Scientist: What is the target here, and what are we starting from? I have these two sequences.
Target: MTVIISPELGARIDKAYYVWFTTVRSDGMPQPTPVWFIREGETFLIYSQPNAQKIANIAANNKVALSFADSHDAEAFFVIMGEATVDHAPVKANENPIYQQKYAQGIVDIKMTPESMAAMFSSLIRVTPIRVREQ
Starting binder, 64 residues: QSIIEELAEDLQEARANGDLKAAKMIAAVLLQLLLDSRDKTEEEAEMAEETREILEEVVAEMNQ

In silico complex, binder last:
């Protein structure tokens, strides 16, 4: 069954500049990390370093969560539960126009270029939603 | 010199300038890199805790 994100929820998601992405360590401990993200259809895209701990976690257990708590409205909290896949040779971040549009200023703020950022964050995590929990 | 050190300096600069949006973005990336380290040193663990606190402070200021 395909999870559909409503237009209202999608608008709240699109306002978030980053999300808390939780993966599961091999010892079963959840590990939340803040990540940049975009939406593509009903999935979420996260560019990551290929040797990152979260990549290793996903390889062992593909169950993940996205926790949106970065709004100015503390009551606008929600969680997306899903499954992640990793692509080590994706369309690069600097060649993804939605990603570049969203993070143009952020890339400047971390004093990188689109090219150097894409070279560092060269693996793509795709999260397919299974369940949405709203508060 | 390292990306971690550069981001830490950039974060300090953004905070000093009162640029909360930039500080939030930089802190999130810095914290991601520290938490993603597979052979994290004690120094990196301390820096991750400090960065998390800074991110929380910046978000709290933005919500005022």
């Amino acid at each position: 069954m395909t999870v559909i994100i409503s237009p209202e929820l999608g608008a709240r998601i699109d306002k978030a500049y980053y999300v808390w992405f939780t993966t599961v360590r091999s010892d079963g401990m959840p590990q939340p990390t803040p990540v940049w993200f975009i939406r593509e259809g009903e999935t979420f895209l996260i560019y990551s370093q290929p040797n990152a701990q979260k990549i290793a976690n996903i390889a062992a257990n593909n169950k993940v969560a996205l926790s949106f708590a970065d709004s100015h409205d503390a009551e606008a909290f929600f969680v997306i539960m899903g499954e992640a896949t990793v692509d080590h040779a994706p369309v690069k971040a600097n060649e993804n126009p939605i990603y570049q549009q969203k993070y143009a200023q952020g890339i400047v703020d971390i004093k990188m270029t689109p090219e150097s950022m894409a070279a560092m964050f060269s693996s793509l995590i795709r999260v397919t939603p299974i369940r949405v929990r709203e508060q | 010199q390292s990306i971690i050190e550069e981001l830490a300096e950039d974060l300090q600069e953004a905070r000093a300038n009162g640029d909360l949006k930039a500080a939030k973005m930089i802190a999130a990336v810095l914290l991601q890199l520290l938490l993603d380290s597979r052979d994290k040193t004690e120094e990196e663990a301390e820096m991750a805790e400090e960065t998390r606190e800074i991110l929380e402070e910046v978000v709290a200021e933005m919500n005022q």

Colleague: The target is a PPOX-class F420-dependent oxidoreductase of the TIGR03667 family, from Chloroflexota, and the sequence may be just one domain of it. Every structure and outcome we discuss comes from a structure prediction model, not from an experiment.

Scientist: What does the site look like?

Colleague: Much of it is aromatic or nonpolar: target Y17, Y18, W20, P34, W36, I110, M120 and F121. Charge sits around that surface, with target K54 on one side and D109 and K111 on another. The binder is three helices. Helix 2 crosses the middle, helix 1 reaches I110 and K111, and helix 3 lies near Y18 and W20. The starting design is our first template.

Scientist: Begin with K24N on helix 2. In the template, K24 touches target Y18 and forms a salt bridge with target D70. What does asparagine do?

Colleague: Predicted affinity is about level, so the template stays. N24 touches target Y17 and Y18, but the salt bridge is gone. That suggests the charge pair with D70 contributes little.

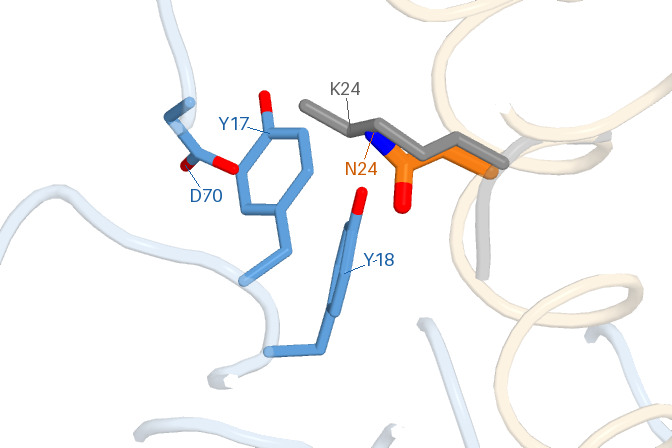
Close-up of K24N with target Y17, Y18 and D70; the old side chain is gray, the new one orange and the target residues blue. Here and below, any dashes link polar atoms that lie close in one sampled model; the text goes by what most predictions agree on, which may be fewer bonds.

Scientist: Next is L7Y/L35F/R52I. L7 rests against target I110. L35 touches target T33, and its backbone hydrogen-bonds to target Q31. R52 has no steady contact.

Colleague: A large predicted loss, and the template is kept. The model doesn't place this candidate reliably, so there are no new contacts to read, and nothing shows which mutation is responsible.

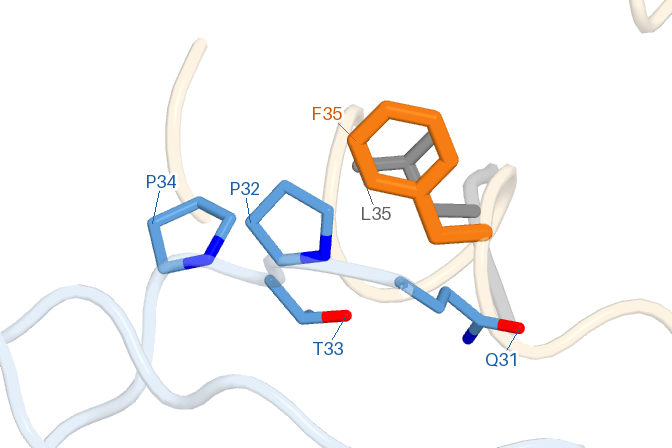
Close-up of L35F with target Q31, P32, T33 and P34.

Scientist: Now D10Y/A28S. D10, on helix 1, touches target K111 and forms a salt bridge with it. A28, on helix 2, touches target Y18 and P34.

Colleague: The modelled interaction gets stronger, and this candidate becomes the template. Y10 touches target I110 as well as K111, while S28 keeps Y18 and hydrogen-bonds to target W36. M25 also reaches W36. One likely reason is that tyrosine offers I110 an aromatic surface that aspartate lacks, though the two mutations aren't separated.

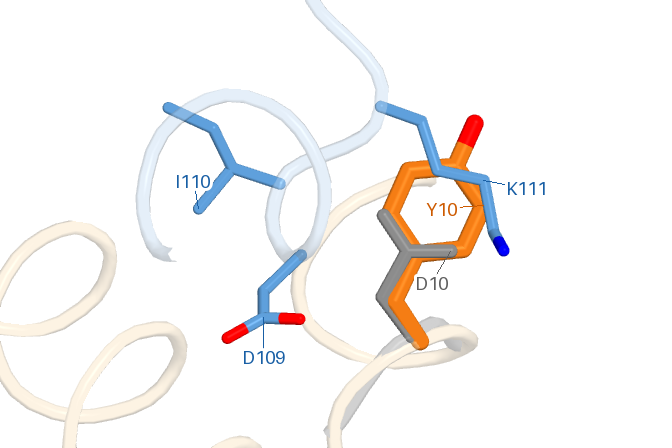
Close-up of D10Y with target D109, I110 and K111.

Scientist: From that template, take Y10W/I26W/L55Y. Y10 touches target I110 and K111, I26 touches target D109, and L55 on helix 3 touches target Y18 and W20.

Colleague: This one is expected to reduce affinity greatly, so the template is unchanged. Again the model gives no dependable placement. All three new side chains are larger, and crowding is possible, but no contacts confirm it.

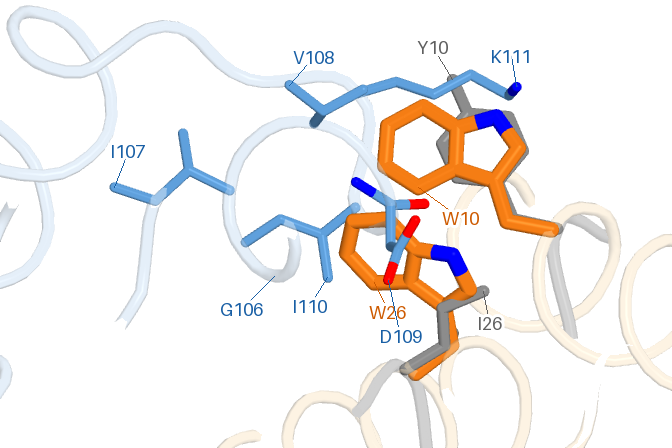
Close-up of Y10W and I26W, with the variant laid onto the earlier design's pose, beside target G106, I107, V108, D109, I110 and K111.

Scientist: What about L33M alone? L33 sits on helix 2 against target Q49 and F121.

Colleague: No real change is predicted, and the template stands. M33 keeps F121 and swaps Q49 for target M120. Both side chains are nonpolar and similar in size, which probably explains the tie.

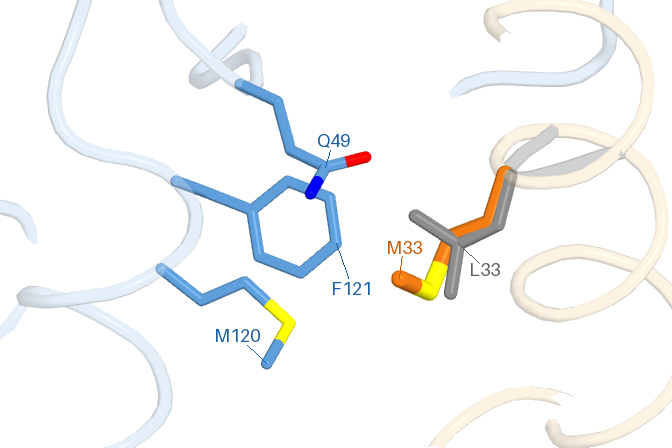
Close-up of L33M with target Q49, M120 and F121.

Scientist: M25F/V29W/D36I changes three helix 2 positions. M25 touches target Y17, W36, Y103 and G106, and V29 touches target W36 and I110. D36 touches target A52, forms a salt bridge with target K54, and shares a backbone-to-backbone hydrogen bond with target Q53.

Colleague: The modelled interaction becomes far weaker, and the template is retained. The pose is too uncertain to list contacts. Isoleucine has no charge to offer K54, which may contribute, but the three mutations can't be told apart.

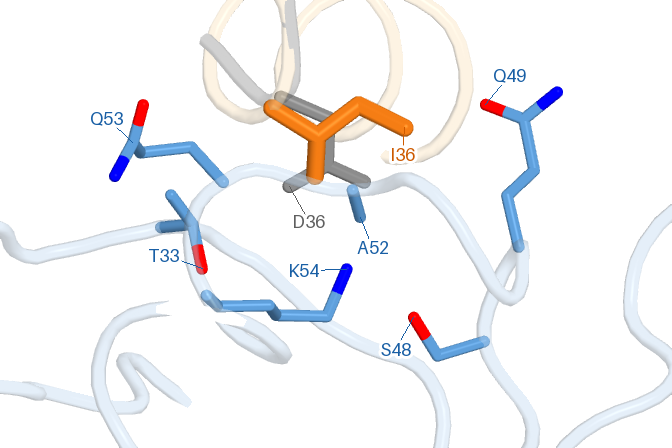
Close-up of D36I, with the variant laid onto the earlier design's pose, beside target T33, S48, Q49, A52, Q53 and K54.

Scientist: Back to position 33, with L33V. The leucine still touches target Q49 and F121.

Colleague: Predicted affinity holds steady, so the template remains. V33 makes only light contact with target Q49, M120 and F121, and D36 gains a hydrogen bond to Q49. The spot seems to tolerate a smaller side chain as long as it is nonpolar.

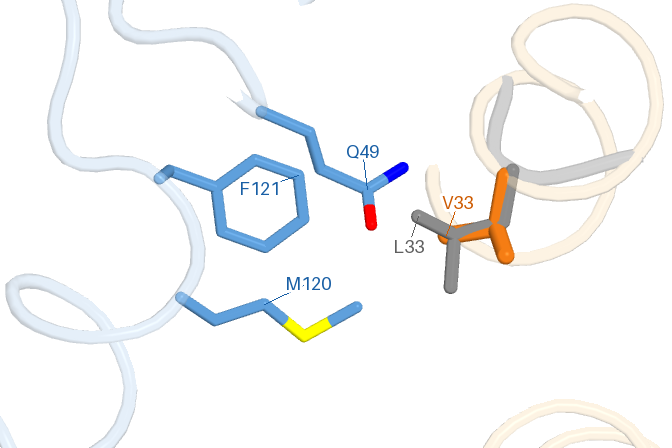
Close-up of L33V with target Q49, M120 and F121.

Scientist: Y10F/S28Y returns to two positions that changed earlier. Y10 touches target I110 and K111. S28 touches target Y18 and hydrogen-bonds to target W36.

Colleague: A predicted loss, and the template doesn't move. F10 keeps both of its contacts. Y28 touches target Y18 and P34 but no longer bonds to W36. Nearby, M25 loses target Y103 and L31 loses target W20. The bulk of Y28 may disturb those neighbors, although F10 can't be cleared.

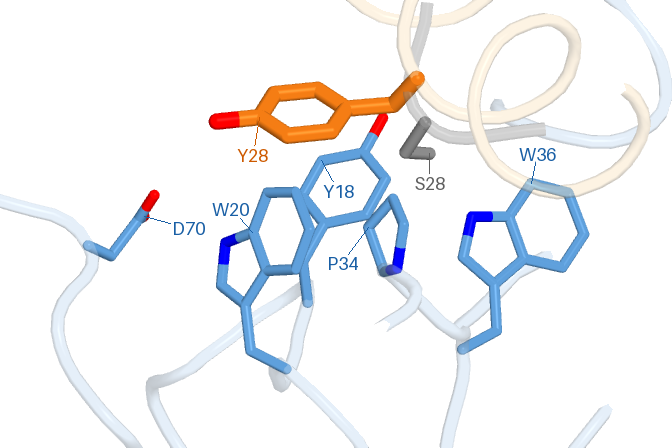
Close-up of S28Y with target Y18, W20, P34, W36 and D70.

Scientist: Then L7R/Y10L/I26A. In the template, L7 touches target I110, Y10 touches I110 and K111, and I26 touches target D109.

Colleague: Predicted affinity falls, and the template stays put. R7 hydrogen-bonds to the backbone of I110 and touches target M112. L10 keeps I110 and K111, A26 only grazes I110, and V29 loses I110. Less nonpolar contact around I110 is a plausible cause, shared among the three.

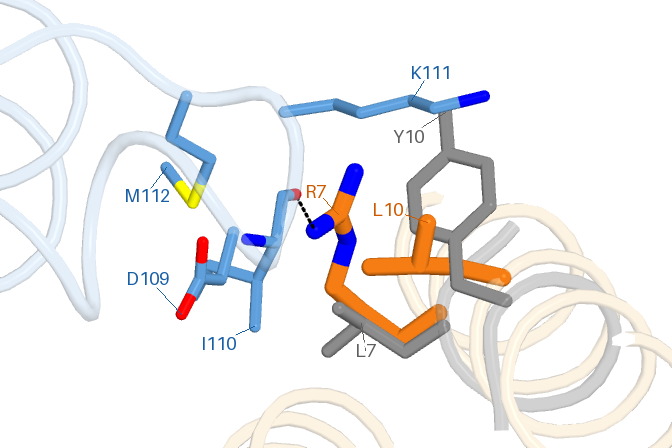
Close-up of Y10L and L7R with target D109, I110, K111 and M112.

Scientist: K21R/K24Q/A60E is next. K21 lightly touches target D109. K24 touches target Y17 and Y18 and has its salt bridge with target D70. A60, on helix 3, has no steady contact.

Colleague: This trio is expected to enhance affinity, and it becomes the new template. R21 makes light contact with target Y17 and D109, Q24 keeps Y18 without the salt bridge, and E60 still touches nothing steadily. L55 even loses target W20. The contacts don't explain the gain, and no single mutation can claim it.

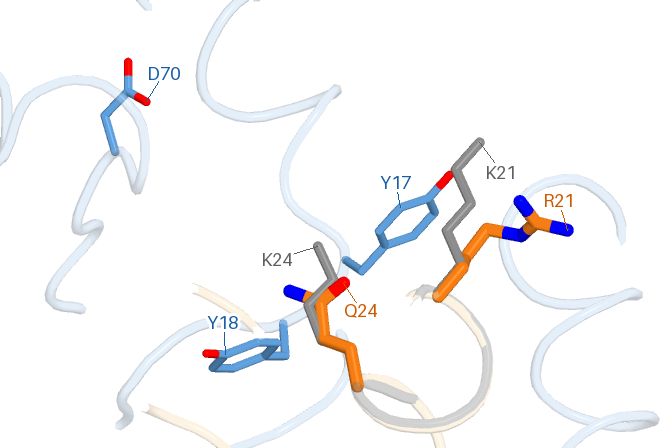
Close-up of K24Q and K21R with target Y17, Y18 and D70.

Scientist: On that template, consider A22P/R38K/L55V. A22 touches target D109, R38 in the loop after helix 2 touches target Q53, and L55 touches target Y18.

Colleague: The modelled interaction weakens, so the candidate is dropped. P22 still touches D109. K38 keeps Q53 and adds a hydrogen bond to the backbone of target N51. V55 has only slight contact with target Y18 and W20. The smaller side chain at 55 may matter, but the mutations came together.

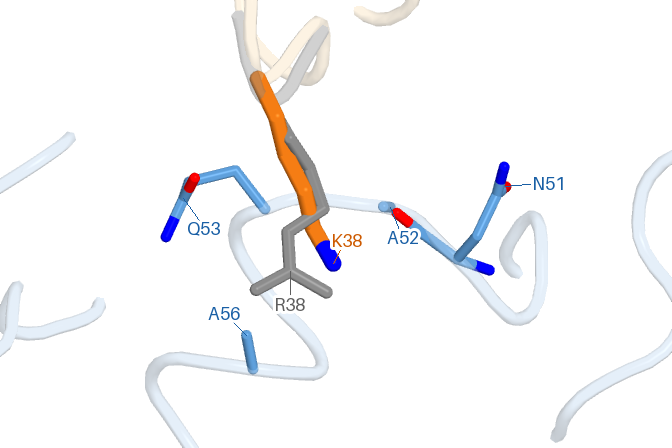
Close-up of R38K with target N51, A52, Q53 and A56.

Scientist: R21L by itself, then. R21 has light contact with target Y17 and D109.

Colleague: Nothing much shifts in the prediction, and the template carries on. L21 rests on Y17, and D36 gains a hydrogen bond to the backbone of target K54. Charge at position 21 seems to matter little.

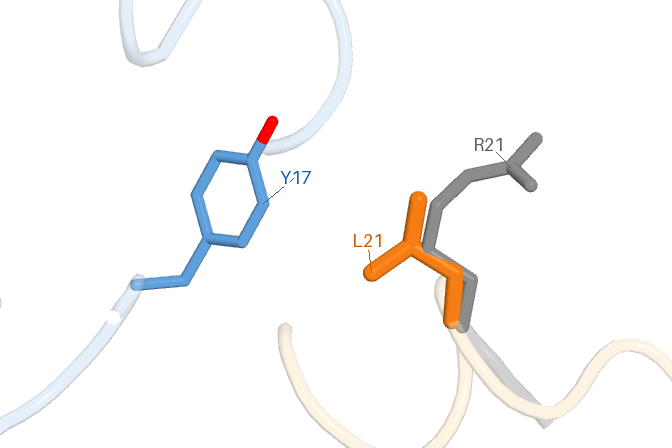
Close-up of R21L with target Y17.

Scientist: A22L/M25Q/L55S mixes sizes and polarities. A22 touches target D109, and L55 touches target Y18. M25 touches target Y17, W36, Y103, G106 and D109.

Colleague: Predicted affinity drops sharply, leaving the template as it was. L22 keeps D109, but Q25 retains only Y17, and S55 has no steady contact. I26 also loses D109, and S28 loses its hydrogen bond to W36. Polar side chains at 25 and 55 probably suit this aromatic surface poorly, though L22 may share the blame.

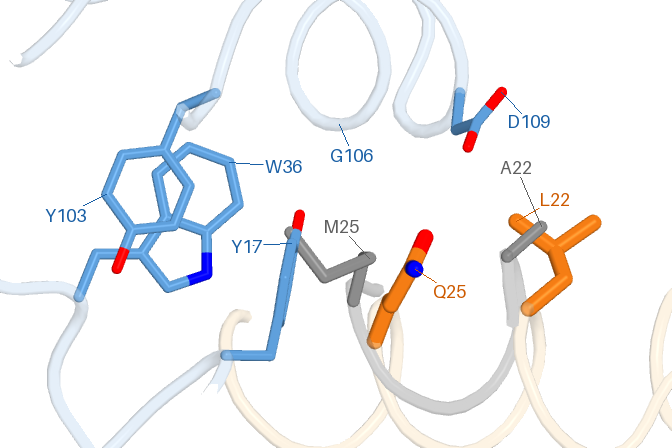
Close-up of M25Q and A22L with target Y17, W36, Y103, G106 and D109.

Scientist: How about A22Y/V59I? A22 touches target D109, and V59 on helix 3 lightly touches target Y18 and S71.

Colleague: Another large predicted loss, with the template kept. Y22 touches D109 and hydrogen-bonds to its backbone, while I59 only brushes target Y18 and D70. M25 loses W36 and Y103, and I26 loses D109. The much larger side chain at 22 may push its neighbors off, but V59I isn't ruled out.

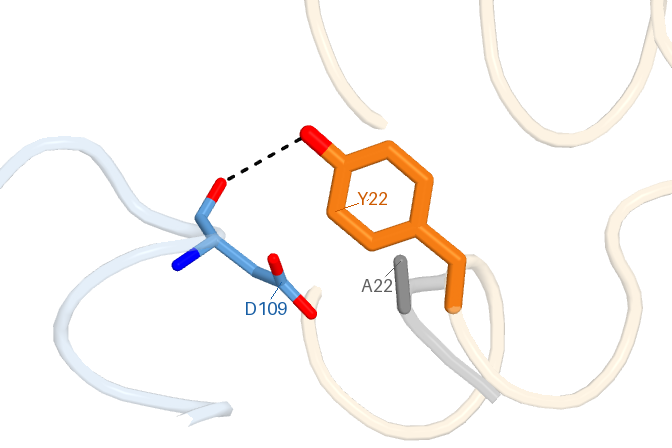
Close-up of A22Y with target D109.

Scientist: Position 59 again, now alone, as V59T. The valine has the same light contacts with target Y18 and S71.

Colleague: A predicted gain, and V59T joins the template. T59 hydrogen-bonds to Y18 and rests against it. L55 touches target W20 and P34 again, and D36 hydrogen-bonds to the backbone of K54. Threonine is about valine's size but polar, so the new hydrogen bond is the likely benefit.

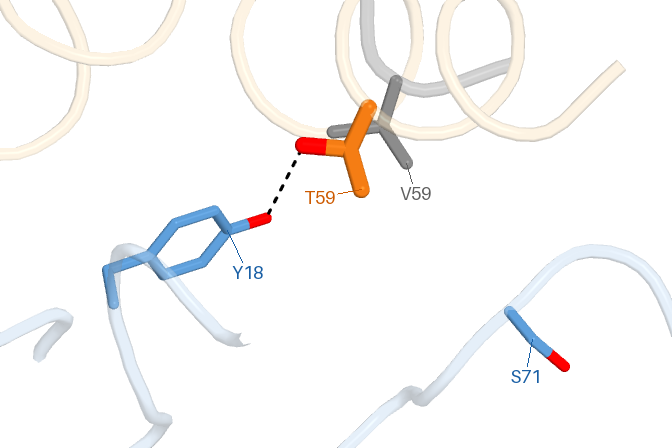
Close-up of V59T with target Y18 and S71.

Scientist: Q32E/R38Q, on that template: Q32 hydrogen-bonds to target K54, and R38 touches target Q53.

Colleague: The prediction barely separates the two designs, so the template stays. E32 forms a salt bridge with K54 and touches target T33. Q38 keeps Q53 and hydrogen-bonds to the backbone of target N51. However, M25 loses D109, and N63 loses its backbone hydrogen bond to target H72. Those losses may offset the added charge pair.

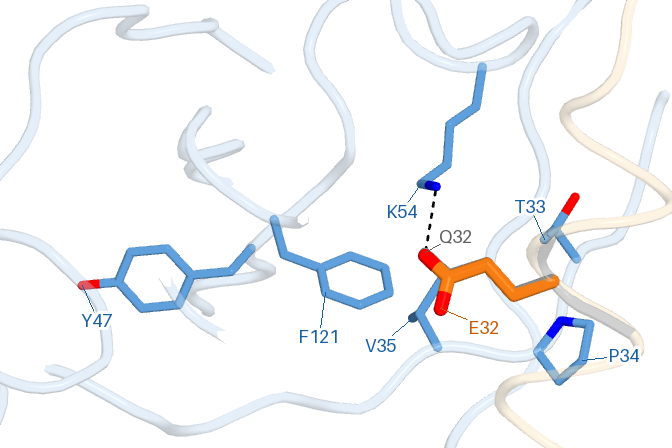
Close-up of Q32E with target T33, P34, V35, Y47, K54 and F121.

Scientist: And I26M/S28F? I26 touches target D109 and I110. S28 touches target Y18 and hydrogen-bonds to target W36.

Colleague: The modelled interaction is much weaker, and the template holds. F28 touches target Y18, P34, V35 and W36, and M26 touches I110 and K111. Meanwhile L7 and Y10 both lose I110, and V29 loses W36. The larger F28 may gain its contacts at its neighbors' expense, with M26 possibly involved.

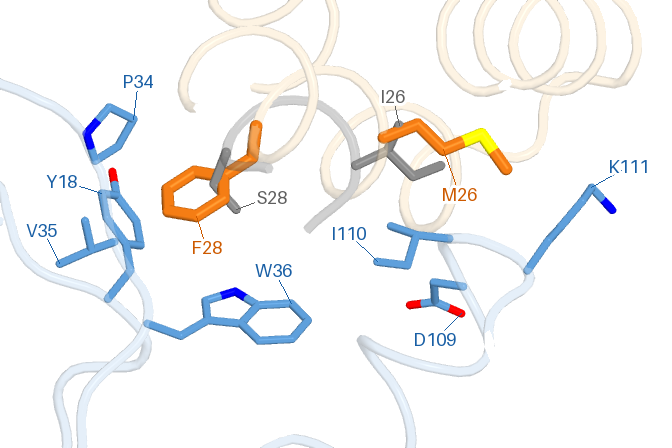
Close-up of S28F and I26M with target Y18, P34, V35, W36, D109, I110 and K111.

Scientist: So which design comes out best overall?

Colleague: The template that V59T completed. It differs from the start by D10Y/K21R/K24Q/A28S/V59T/A60E, and its predicted affinity is far higher than the starting design's.
Best design: QSIIEELAEYLQEARANGDLRAAQMIASVLLQLLLDSRDKTEEEAEMAEETREILEEVTEEMNQ

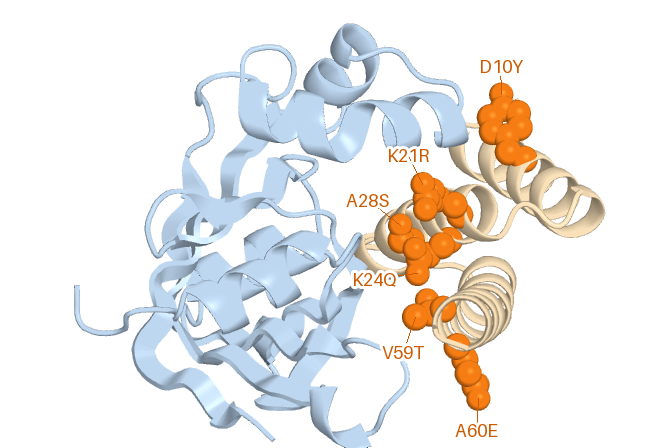
The whole final complex, with the target pale blue, the binder pale orange and the side chains that differ from the start as orange spheres.

Scientist: What does this target want from a binder?

Colleague: The predictions favor a nonpolar core on helices 1 and 2. L7, Y10, I26 and V29 gather around target I110, and M25 spans Y17, W36, G106 and D109. Every candidate that altered M25 or I26 fared worse, though always alongside other mutations. Position 33 is more forgiving: leucine, methionine and valine are predicted to be equivalent there.

Small side chains look best at 22 and 28. Larger ones appear only in weaker candidates, again never alone. At 55, leucine is the safe choice, since tyrosine, valine and serine all came in losing combinations.

Polar groups help where they have a partner. T59 with target Y18 is the clearest case, because it was tested alone. D36 and Q32 both engage K54, and E13 pairs with K111, but 13 was never varied. Charge at 21 or 24 seems unnecessary.

What to avoid is bulk beside D109 or W36, and polar replacements for the nonpolar side chains facing the aromatic surface. Both cautions rest on combined mutations, so single changes at 22, 25, 28 and 55 would teach the most.